Supplementary Note: Sequence variants of an antibody Fv against the flagellar protein FlgN

The target is FlgN from Eubacteriales, a flagellar protein, and the binder is an antibody Fv. The site poses a mixed chemical problem. It is a helical surface on which acidic and basic side chains sit close together, with leucines, aromatic rings and an isoleucine between them. A binder must answer charges of both signs and also cover the nonpolar patches. Every structure and every outcome below is computed, and none has been measured in the laboratory.

Target sequence: MISQQVLSAASAAERQMYLALSEVEDLTQELAQAIDRQDQVSVRLFLSLRQEQINRLTEQKALLQHLCSQLPAESAALLQGILSGTPPSSCPEAEELSRQVERNRILLERVLRADLRSSQRLCGRDSFYGTR

Starting design, heavy chain then light chain: VH: EVQLQESGPSLVKPSQTLSLTCSVTGDSMDDKHDSWIRKFPGNKLEYMGYIDFDGIVDYHPSLKSRISITRDTSKNQYYLQLNSVTTEDTATYYCARNRLKYWGQGTSVTVSS VL: DIVLTQSPATLSVTPGDSVSLSCRASQSVRSNLHWYQQKSHESPRLLIKYIAKRISGIPSRFSGSGSGTDFTLSINSVETEDFGMYFCQQRYTLVTTFGGGTKLEIK

Backbone model:
Amino acid sequence: MISQQVLSAASAAERQMYLALSEVEDLTQELAQAIDRQDQVSVRLFLSLRQEQINRLTEQKALLQHLCSQLPAESAALLQGILSGTPPSSCPEAEELSRQVERNRILLERVLRADLRSSQRLCGRDSFYGTR
Amino acid sequence: EVQLQESGPSLVKPSQTLSLTCSVTGDSMDDKHDSWIRKFPGNKLEYMGYIDFDGIVDYHPSLKSRISITRDTSKNQYYLQLNSVTTEDTATYYCARNRLKYWGQGTSVTVSS
Amino acid sequence: DIVLTQSPATLSVTPGDSVSLSCRASQSVRSNLHWYQQKSHESPRLLIKYIAKRISGIPSRFSGSGSGTDFTLSINSVETEDFGMYFCQQRYTLVTTFGGGTKLEIK
């Protein structure tokens, strides 16, 4: 149903997303520490570096969407299901891709939780909508 | 405090498999990226590959056909296997954890008849 | 694959001298260029990340600069403890790579 060439391209994009998410996790930790010591120069630096990695994630997601758009409707639906973590049917040939998708979902949850804490700290200190 | 220690043979014959162990102590974090790096006699460093927190591996392309990185979380250890070694695999081998934040002391491996 | 070329291969200096170590990438690595130090009989340690950000505990005599493909590690007033190998590393690609290293040695 899905060719090995397509599966390899999707896997490569997911591995690039793993790299970017890992960088975002590290930079979010650096950001939290810089906020705690009130080092605004480092805060601006780490926000900028983190945004570069978020842009890489967006580029890889666009690449995956393009990859799906090049497939027949049935194959595209199957691949989209695999990439979202809810495949419509079993696809043994995509086992490695599914493991990479799950790894990235777990890592993304970790990153978002850490980012929420950093965002709350920033909002709570100087935000128009945060604390006082 | 996190400490890593490599262990394994210091001498391996050509065509055999090099097997090394990295023992980790002082680290309670389960979400780690565990790597092997080697330094050749000319002081050139080569990143060999990693195993992530979910067991997925990525290897240096030149080693992909003969390298294996595995982990035993119950022993707090991870492993390198390098098959079909030649004298060009003579190097100091390092394990490193948390995306090269923590390094072991290194273990010297000579491949010789 | 991104190749990092370090120069010179060896720098022989007297304590108190100031030096610059070069790292050139075969293509842009953006800000993802890092510097390691390895002293004799020790494992490598990270000195500077993201071009210029010193790791906590690294003396201010170490500084990094550059952009894109050309990067420099500077050591102002070299001390005896600074002798050893220096490596640049890029983490812009999935498989990280290191430069060939610069050996800093006593004249």

Residues are numbered sequentially along each chain. In the starting model, the heavy chain lies over target residues Y18, R99, R103 and I106, and its R99 forms salt bridges with target E23 and D26. The light chain covers target L27, F46, L49 and R56. This design is the first template; a variant replaces it only when predicted to bind better.

1. A quick pass on light-chain Y50K: the swap is predicted to hurt binding, and the template stays. Position 50 is in CDR-L2. In the template, Y50 hydrogen-bonds to target E23 and lies against target L27 and L49. K50 keeps only marginal contact with E23, L49 and Q53. Nearby, light-chain R91 loses its salt bridges to E23 and D26, and light-chain K53 loses its hydrogen bond to S42, while light-chain R30 gains a salt bridge with E59. The likely reason is that lysine has no aromatic ring to cover the two leucines.

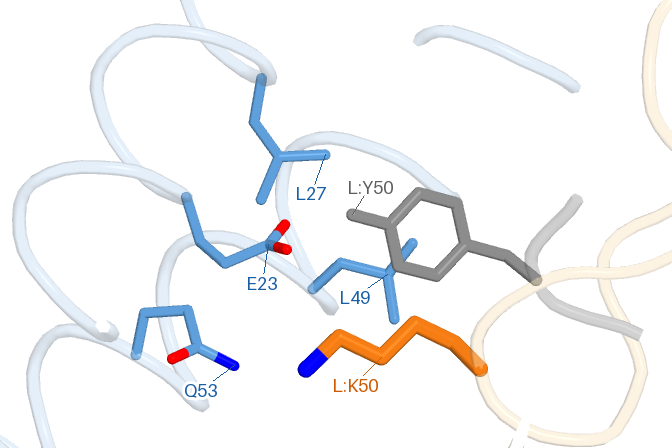
Light-chain Y50K, with the old side chain in gray, the new one in orange and target residues E23, L27, L49 and Q53 in blue. Here and below, any dashes link polar atoms that lie close in one sampled model; the text counts only contacts that most of the models share.

2. On this prediction, heavy-chain D54I would make binding stronger, and the variant becomes the template. Position 54 is in CDR-H2. D54 rests against target R103 without a listed salt bridge, whereas I54 contacts both E102 and R103. Heavy-chain D31 also comes near target E25, a pairing of like charges that should not help. A plausible reason for the gain is that isoleucine offers more nonpolar surface to this stretch of helix than aspartate does.

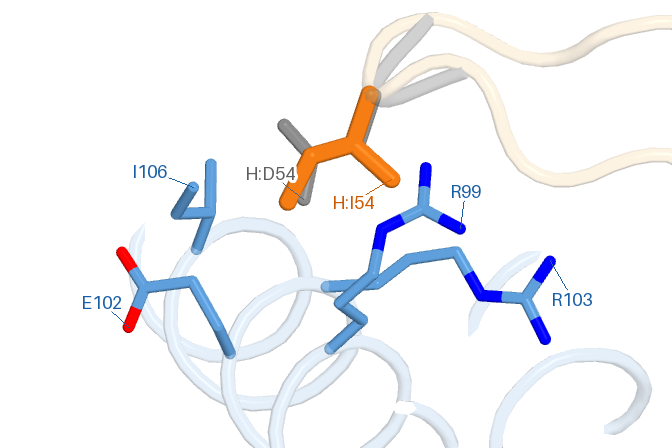
Heavy-chain D54I beside target residues R99, E102, R103 and I106.

3. In simulations of the complex, the light-chain K53Y + Y92F variant is predicted to bind more favorably than the template, and it is carried forward. K53, in CDR-L2, sits near the like-charged target R37, hydrogen-bonds to S42 and touches F46. Y53 instead hydrogen-bonds to R37 and lies against L45 and F46. In CDR-L3, F92 keeps what Y92 had: a backbone hydrogen bond to target R56 and contact with its side chain. Elsewhere, heavy-chain Y50 gains a hydrogen bond to R103, and light-chain L94 reaches Y18 and L19. Replacing a repelled positive charge with an aromatic ring probably contributes, but the two swaps are not tested apart.

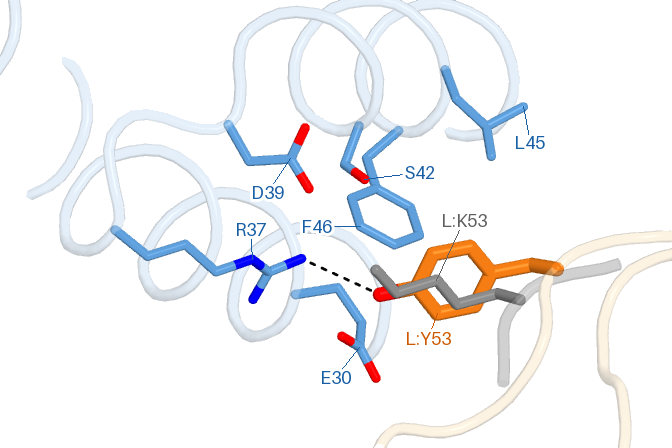
Light-chain K53Y, with target residues E30, R37, D39, S42, L45 and F46.

4. A quick pass on light-chain R91H + L94V: the pair is predicted to be binding-neutral, and the template stays. Both positions are in CDR-L3. R91 forms salt bridges with target E23 and D26; H91 gives these up and touches L19. L94 covers R15, Y18 and L19, while V94 keeps only R15. Heavy-chain H33 gains a hydrogen bond and contact with Y18, and heavy-chain D58 gains contact with R15, but heavy-chain F53 loses L107 and R110. These gains may offset the losses.

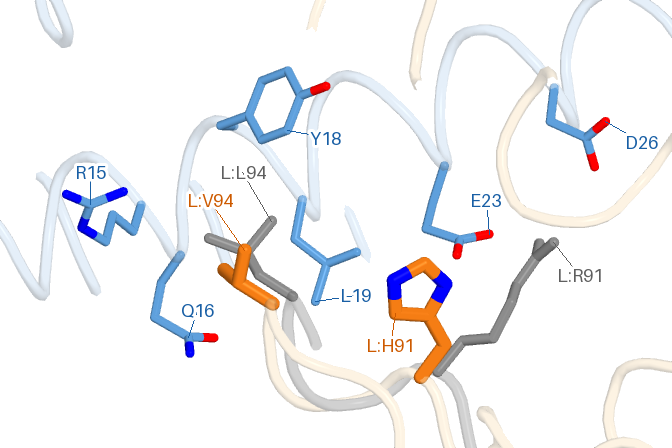
Light-chain R91H and L94V near target residues R15, Q16, Y18, L19, E23 and D26.

5. On this prediction, heavy-chain I54L would make binding no different, and the template stays. L54 keeps the contacts of I54 with target E102 and R103, and the only listed loss is that of heavy-chain F53 against L107. The two side chains are isomers of the same size and polarity, which probably explains the tie.

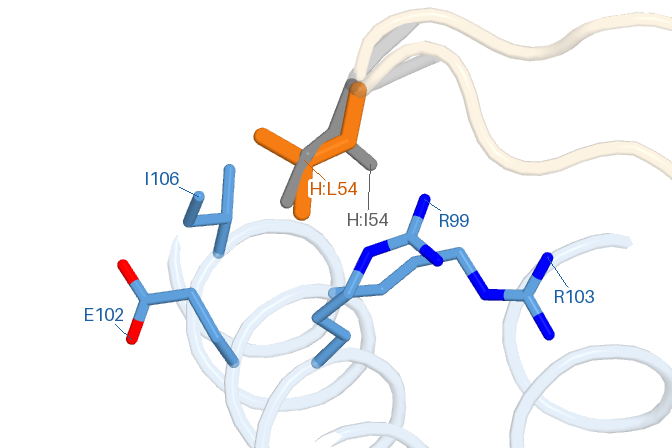
Heavy-chain I54L, with target residues R99, E102, R103 and I106.

6. In simulations of the complex, the light-chain R30Q + R91G variant is predicted to bind more favorably than the template, and it is carried forward. In CDR-L1, R30 has only marginal contact with target E52, while Q30 lies against it, and the backbone of neighboring light-chain S31 gains a hydrogen bond to E52. In CDR-L3, G91 gives up both salt bridges of R91, to E23 and D26. Heavy-chain D31 also loses its salt bridge with R110, and heavy-chain F53 its contacts with L107 and R110. The contacts do not fully explain a gain, and the swaps are not separated. Heavy-chain R99 also pairs with E23 and D26, so R91 may have been partly redundant.

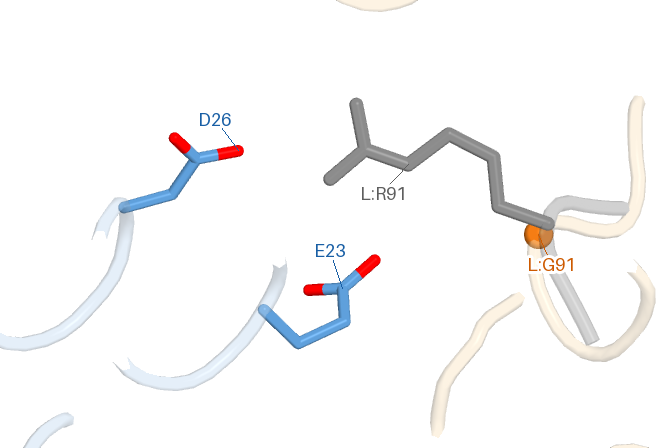
Light-chain R91G facing target residues E23 and D26.

7. A quick pass on heavy-chain K32L + light-chain N32S: the pair is predicted to be binding-neutral, and the template stays. In CDR-H1, K32 forms salt bridges with target E25 and D26, touches S22 and makes a backbone hydrogen bond to Y18. L32 keeps S22 and adds L107. In CDR-L1, N32 hydrogen-bonds to Q53, and S32 hardly reaches it. Light-chain K49 gains a salt bridge with D26, which may compensate in part for the lost charge pairs.

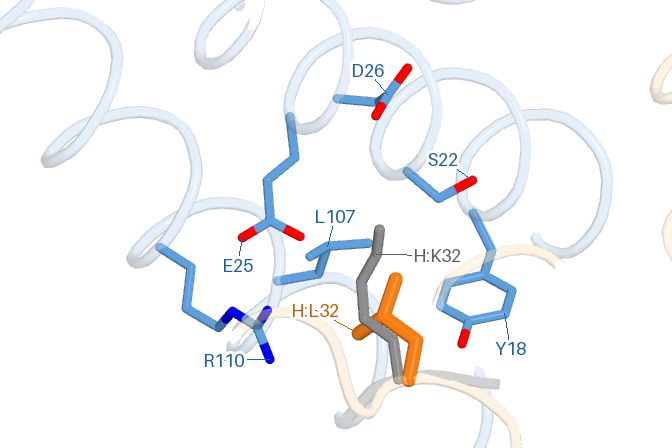
Heavy-chain K32L among target residues Y18, S22, E25, D26, L107 and R110.

8. On this prediction, heavy-chain R99K + light-chain S31G would make binding weaker, and the template stays. In CDR-H3, K99 retains the salt bridges of R99 with target E23 and D26 and still hydrogen-bonds to S22, but loses contact along E23. In CDR-L1, S31 hydrogen-bonds to E52 through both backbone and side chain; G31 has no lasting contact, and light-chain Q30 also comes away from E52. Glycine has no side chain to offer E52, which may account for part of the loss, though R99K cannot be excluded.

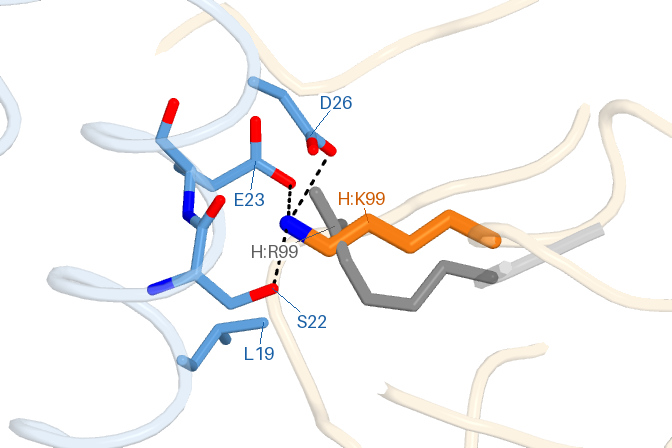
Heavy-chain R99K, with target residues L19, S22, E23 and D26.

9. In simulations of the complex, the heavy-chain G55Y + light-chain L94R variant is predicted to bind less favorably than the template, which stays. In CDR-H2, Y55 touches target R99 as slightly as G55 does. In CDR-L3, L94 covers R15, Y18 and L19, whereas R94 keeps only R15, a like charge. Heavy-chain D58 loses its salt bridge with R15, and light-chain S31 its backbone hydrogen bond to E52, despite a new hydrogen bond from light-chain N32 to E23. Repulsion between R94 and R15 is a likely factor, although G55Y comes with it.

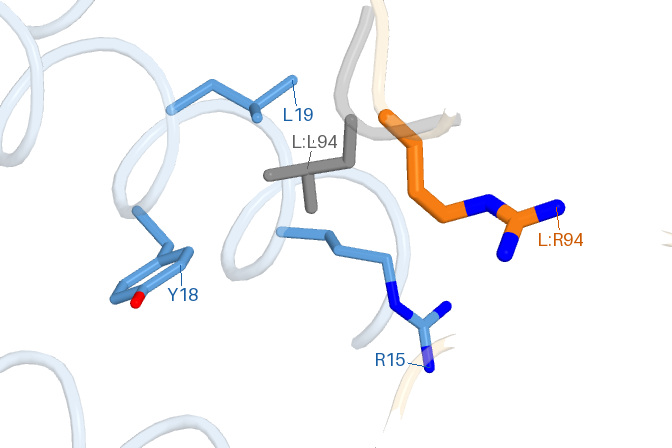
Light-chain L94R, with target residues R15, Y18 and L19.

10. A quick pass on light-chain Y50F: the swap is predicted to be binding-neutral, and the template stays. Y50 hydrogen-bonds to target E23 and lies against E23, L27 and L49. F50 loses the contacts with E23 but keeps both leucines. The retained ring is probably what matters most here.

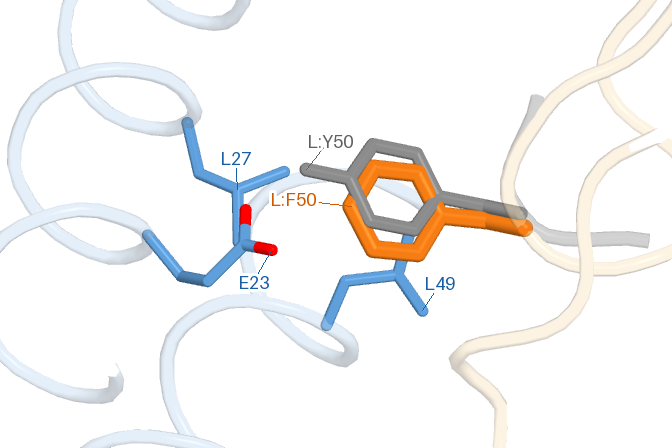
Light-chain Y50F over target residues E23, L27 and L49.

11. On this prediction, heavy-chain F53Q would make binding no different, and the template stays. In CDR-H2, F53 covers target Y18, R103 and I106, while Q53 only grazes R110. Heavy-chain G55 gains a backbone hydrogen bond to R99, and heavy-chain D58 gains contact with R15. These may offset the lost aromatic surface.

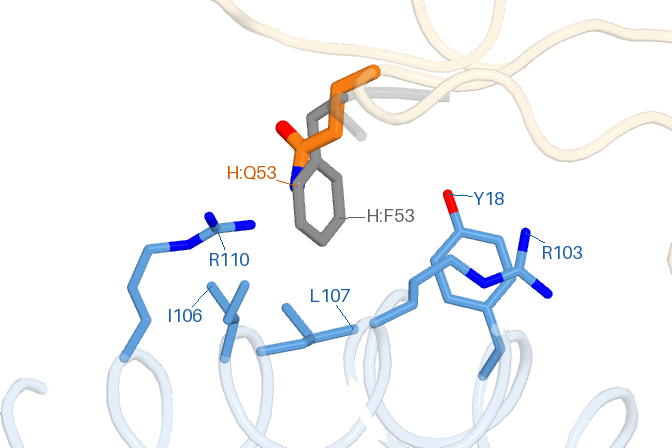
Heavy-chain F53Q, with target residues Y18, R103, I106, L107 and R110.

12. In simulations of the complex, the heavy-chain H33Q + F53Q variant is predicted to bind as favorably as the template, which stays. In CDR-H1, Q33 keeps the hydrogen bond of H33 to target Y18 and adds contact with its side chain. Q53 again gives up Y18, R103 and I106, with slight contact to I106 and R110. Glutamine, also polar, seems able to stand in for histidine.

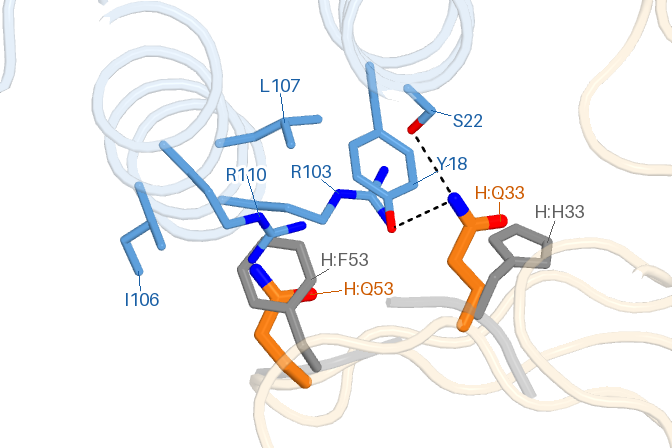
Heavy-chain H33Q and F53Q near target residues Y18, S22, R103, I106, L107 and R110.

13. A quick pass on heavy-chain K32A + F53R: the pair is predicted to be binding-neutral, and the template stays. A32 has no lasting contact, so the K32 salt bridges with target E25 and D26 and its backbone hydrogen bond to Y18 all go. R53 loses the surface covered by F53 and sits near the like-charged R110. In return, heavy-chain D31 regains a salt bridge with R110 and heavy-chain G55 a backbone hydrogen bond to R99, which may balance the account.

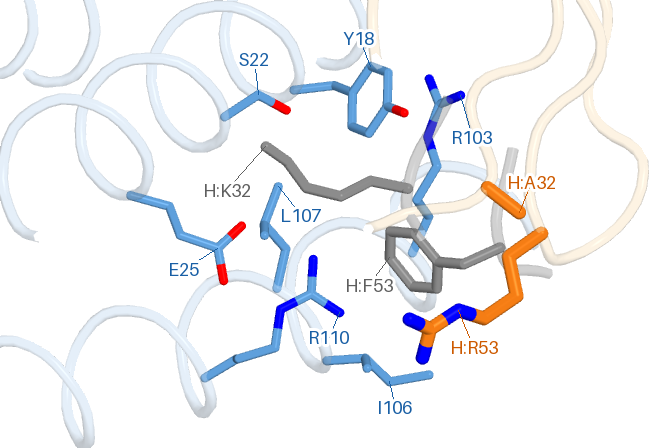
Heavy-chain K32A and F53R, with target residues Y18, S22, E25, R103, I106, L107 and R110.

14. On this prediction, heavy-chain I56F + light-chain L94E would make binding weaker, and the template stays. In CDR-H2, F56 keeps the contacts of I56 with target R99, Q100 and R103 and adds E96. In CDR-L3, E94 gains salt bridges with R15 and R103 but loses L94's contact with Y18, and light-chain Y50 loses contact with E23. The listed contacts do not readily explain the result, and the swaps are not separated.

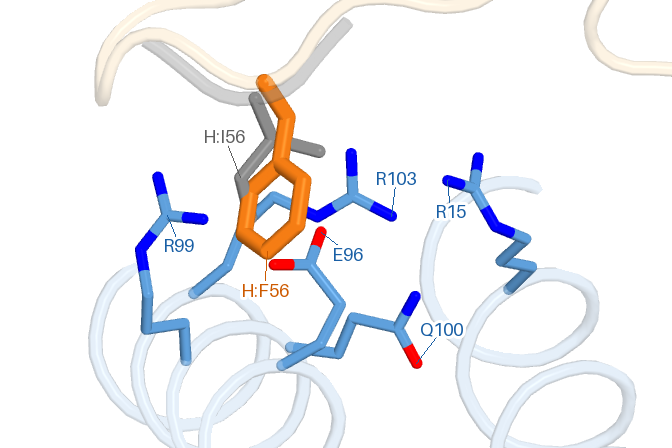
Heavy-chain I56F, with target residues R15, E96, R99, Q100 and R103.

The overall best is the variant from paragraph 6, which carries heavy-chain D54I and light-chain R30Q, K53Y, R91G and Y92F. It is predicted to bind far better than the starting design, and its modelled interface is confident.

Final design, heavy chain then light chain: VH: EVQLQESGPSLVKPSQTLSLTCSVTGDSMDDKHDSWIRKFPGNKLEYMGYIDFIGIVDYHPSLKSRISITRDTSKNQYYLQLNSVTTEDTATYYCARNRLKYWGQGTSVTVSS VL: DIVLTQSPATLSVTPGDSVSLSCRASQSVQSNLHWYQQKSHESPRLLIKYIAYRISGIPSRFSGSGSGTDFTLSINSVETEDFGMYFCQQGFTLVTTFGGGTKLEIK

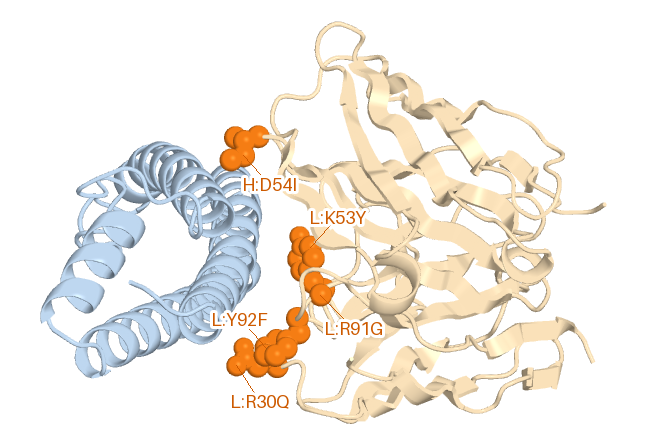
The whole final complex, with the target in pale blue, the binder in pale orange and the side chains that differ from the start as orange spheres.

What this target wants from a binder, as far as the predictions go, is nonpolar and aromatic cover at a few positions, with charge placed carefully around it. Light-chain 50 favors an aromatic ring over target L27 and L49: phenylalanine serves as well as tyrosine, and lysine does not. Heavy-chain 54 favors a branched aliphatic side chain over aspartate. Light-chain 53 appears to suit tyrosine, between R37 and F46, though that swap came with Y92F. Light-chain 94 seems best left nonpolar, since both variants with a charge there are predicted to be worse, each alongside another swap. Heavy-chain R99, facing E23 and D26, and light-chain S31, facing E52, are sensible to keep, but only their joint replacement has been tried. Heavy-chain 32 and 53 appear tolerant, as does light-chain 91, where losing arginine's salt bridges brings no predicted penalty in the pairs tried. The predictions therefore favor keeping the nonpolar cover first, and they caution against counting salt bridges as a guide to affinity.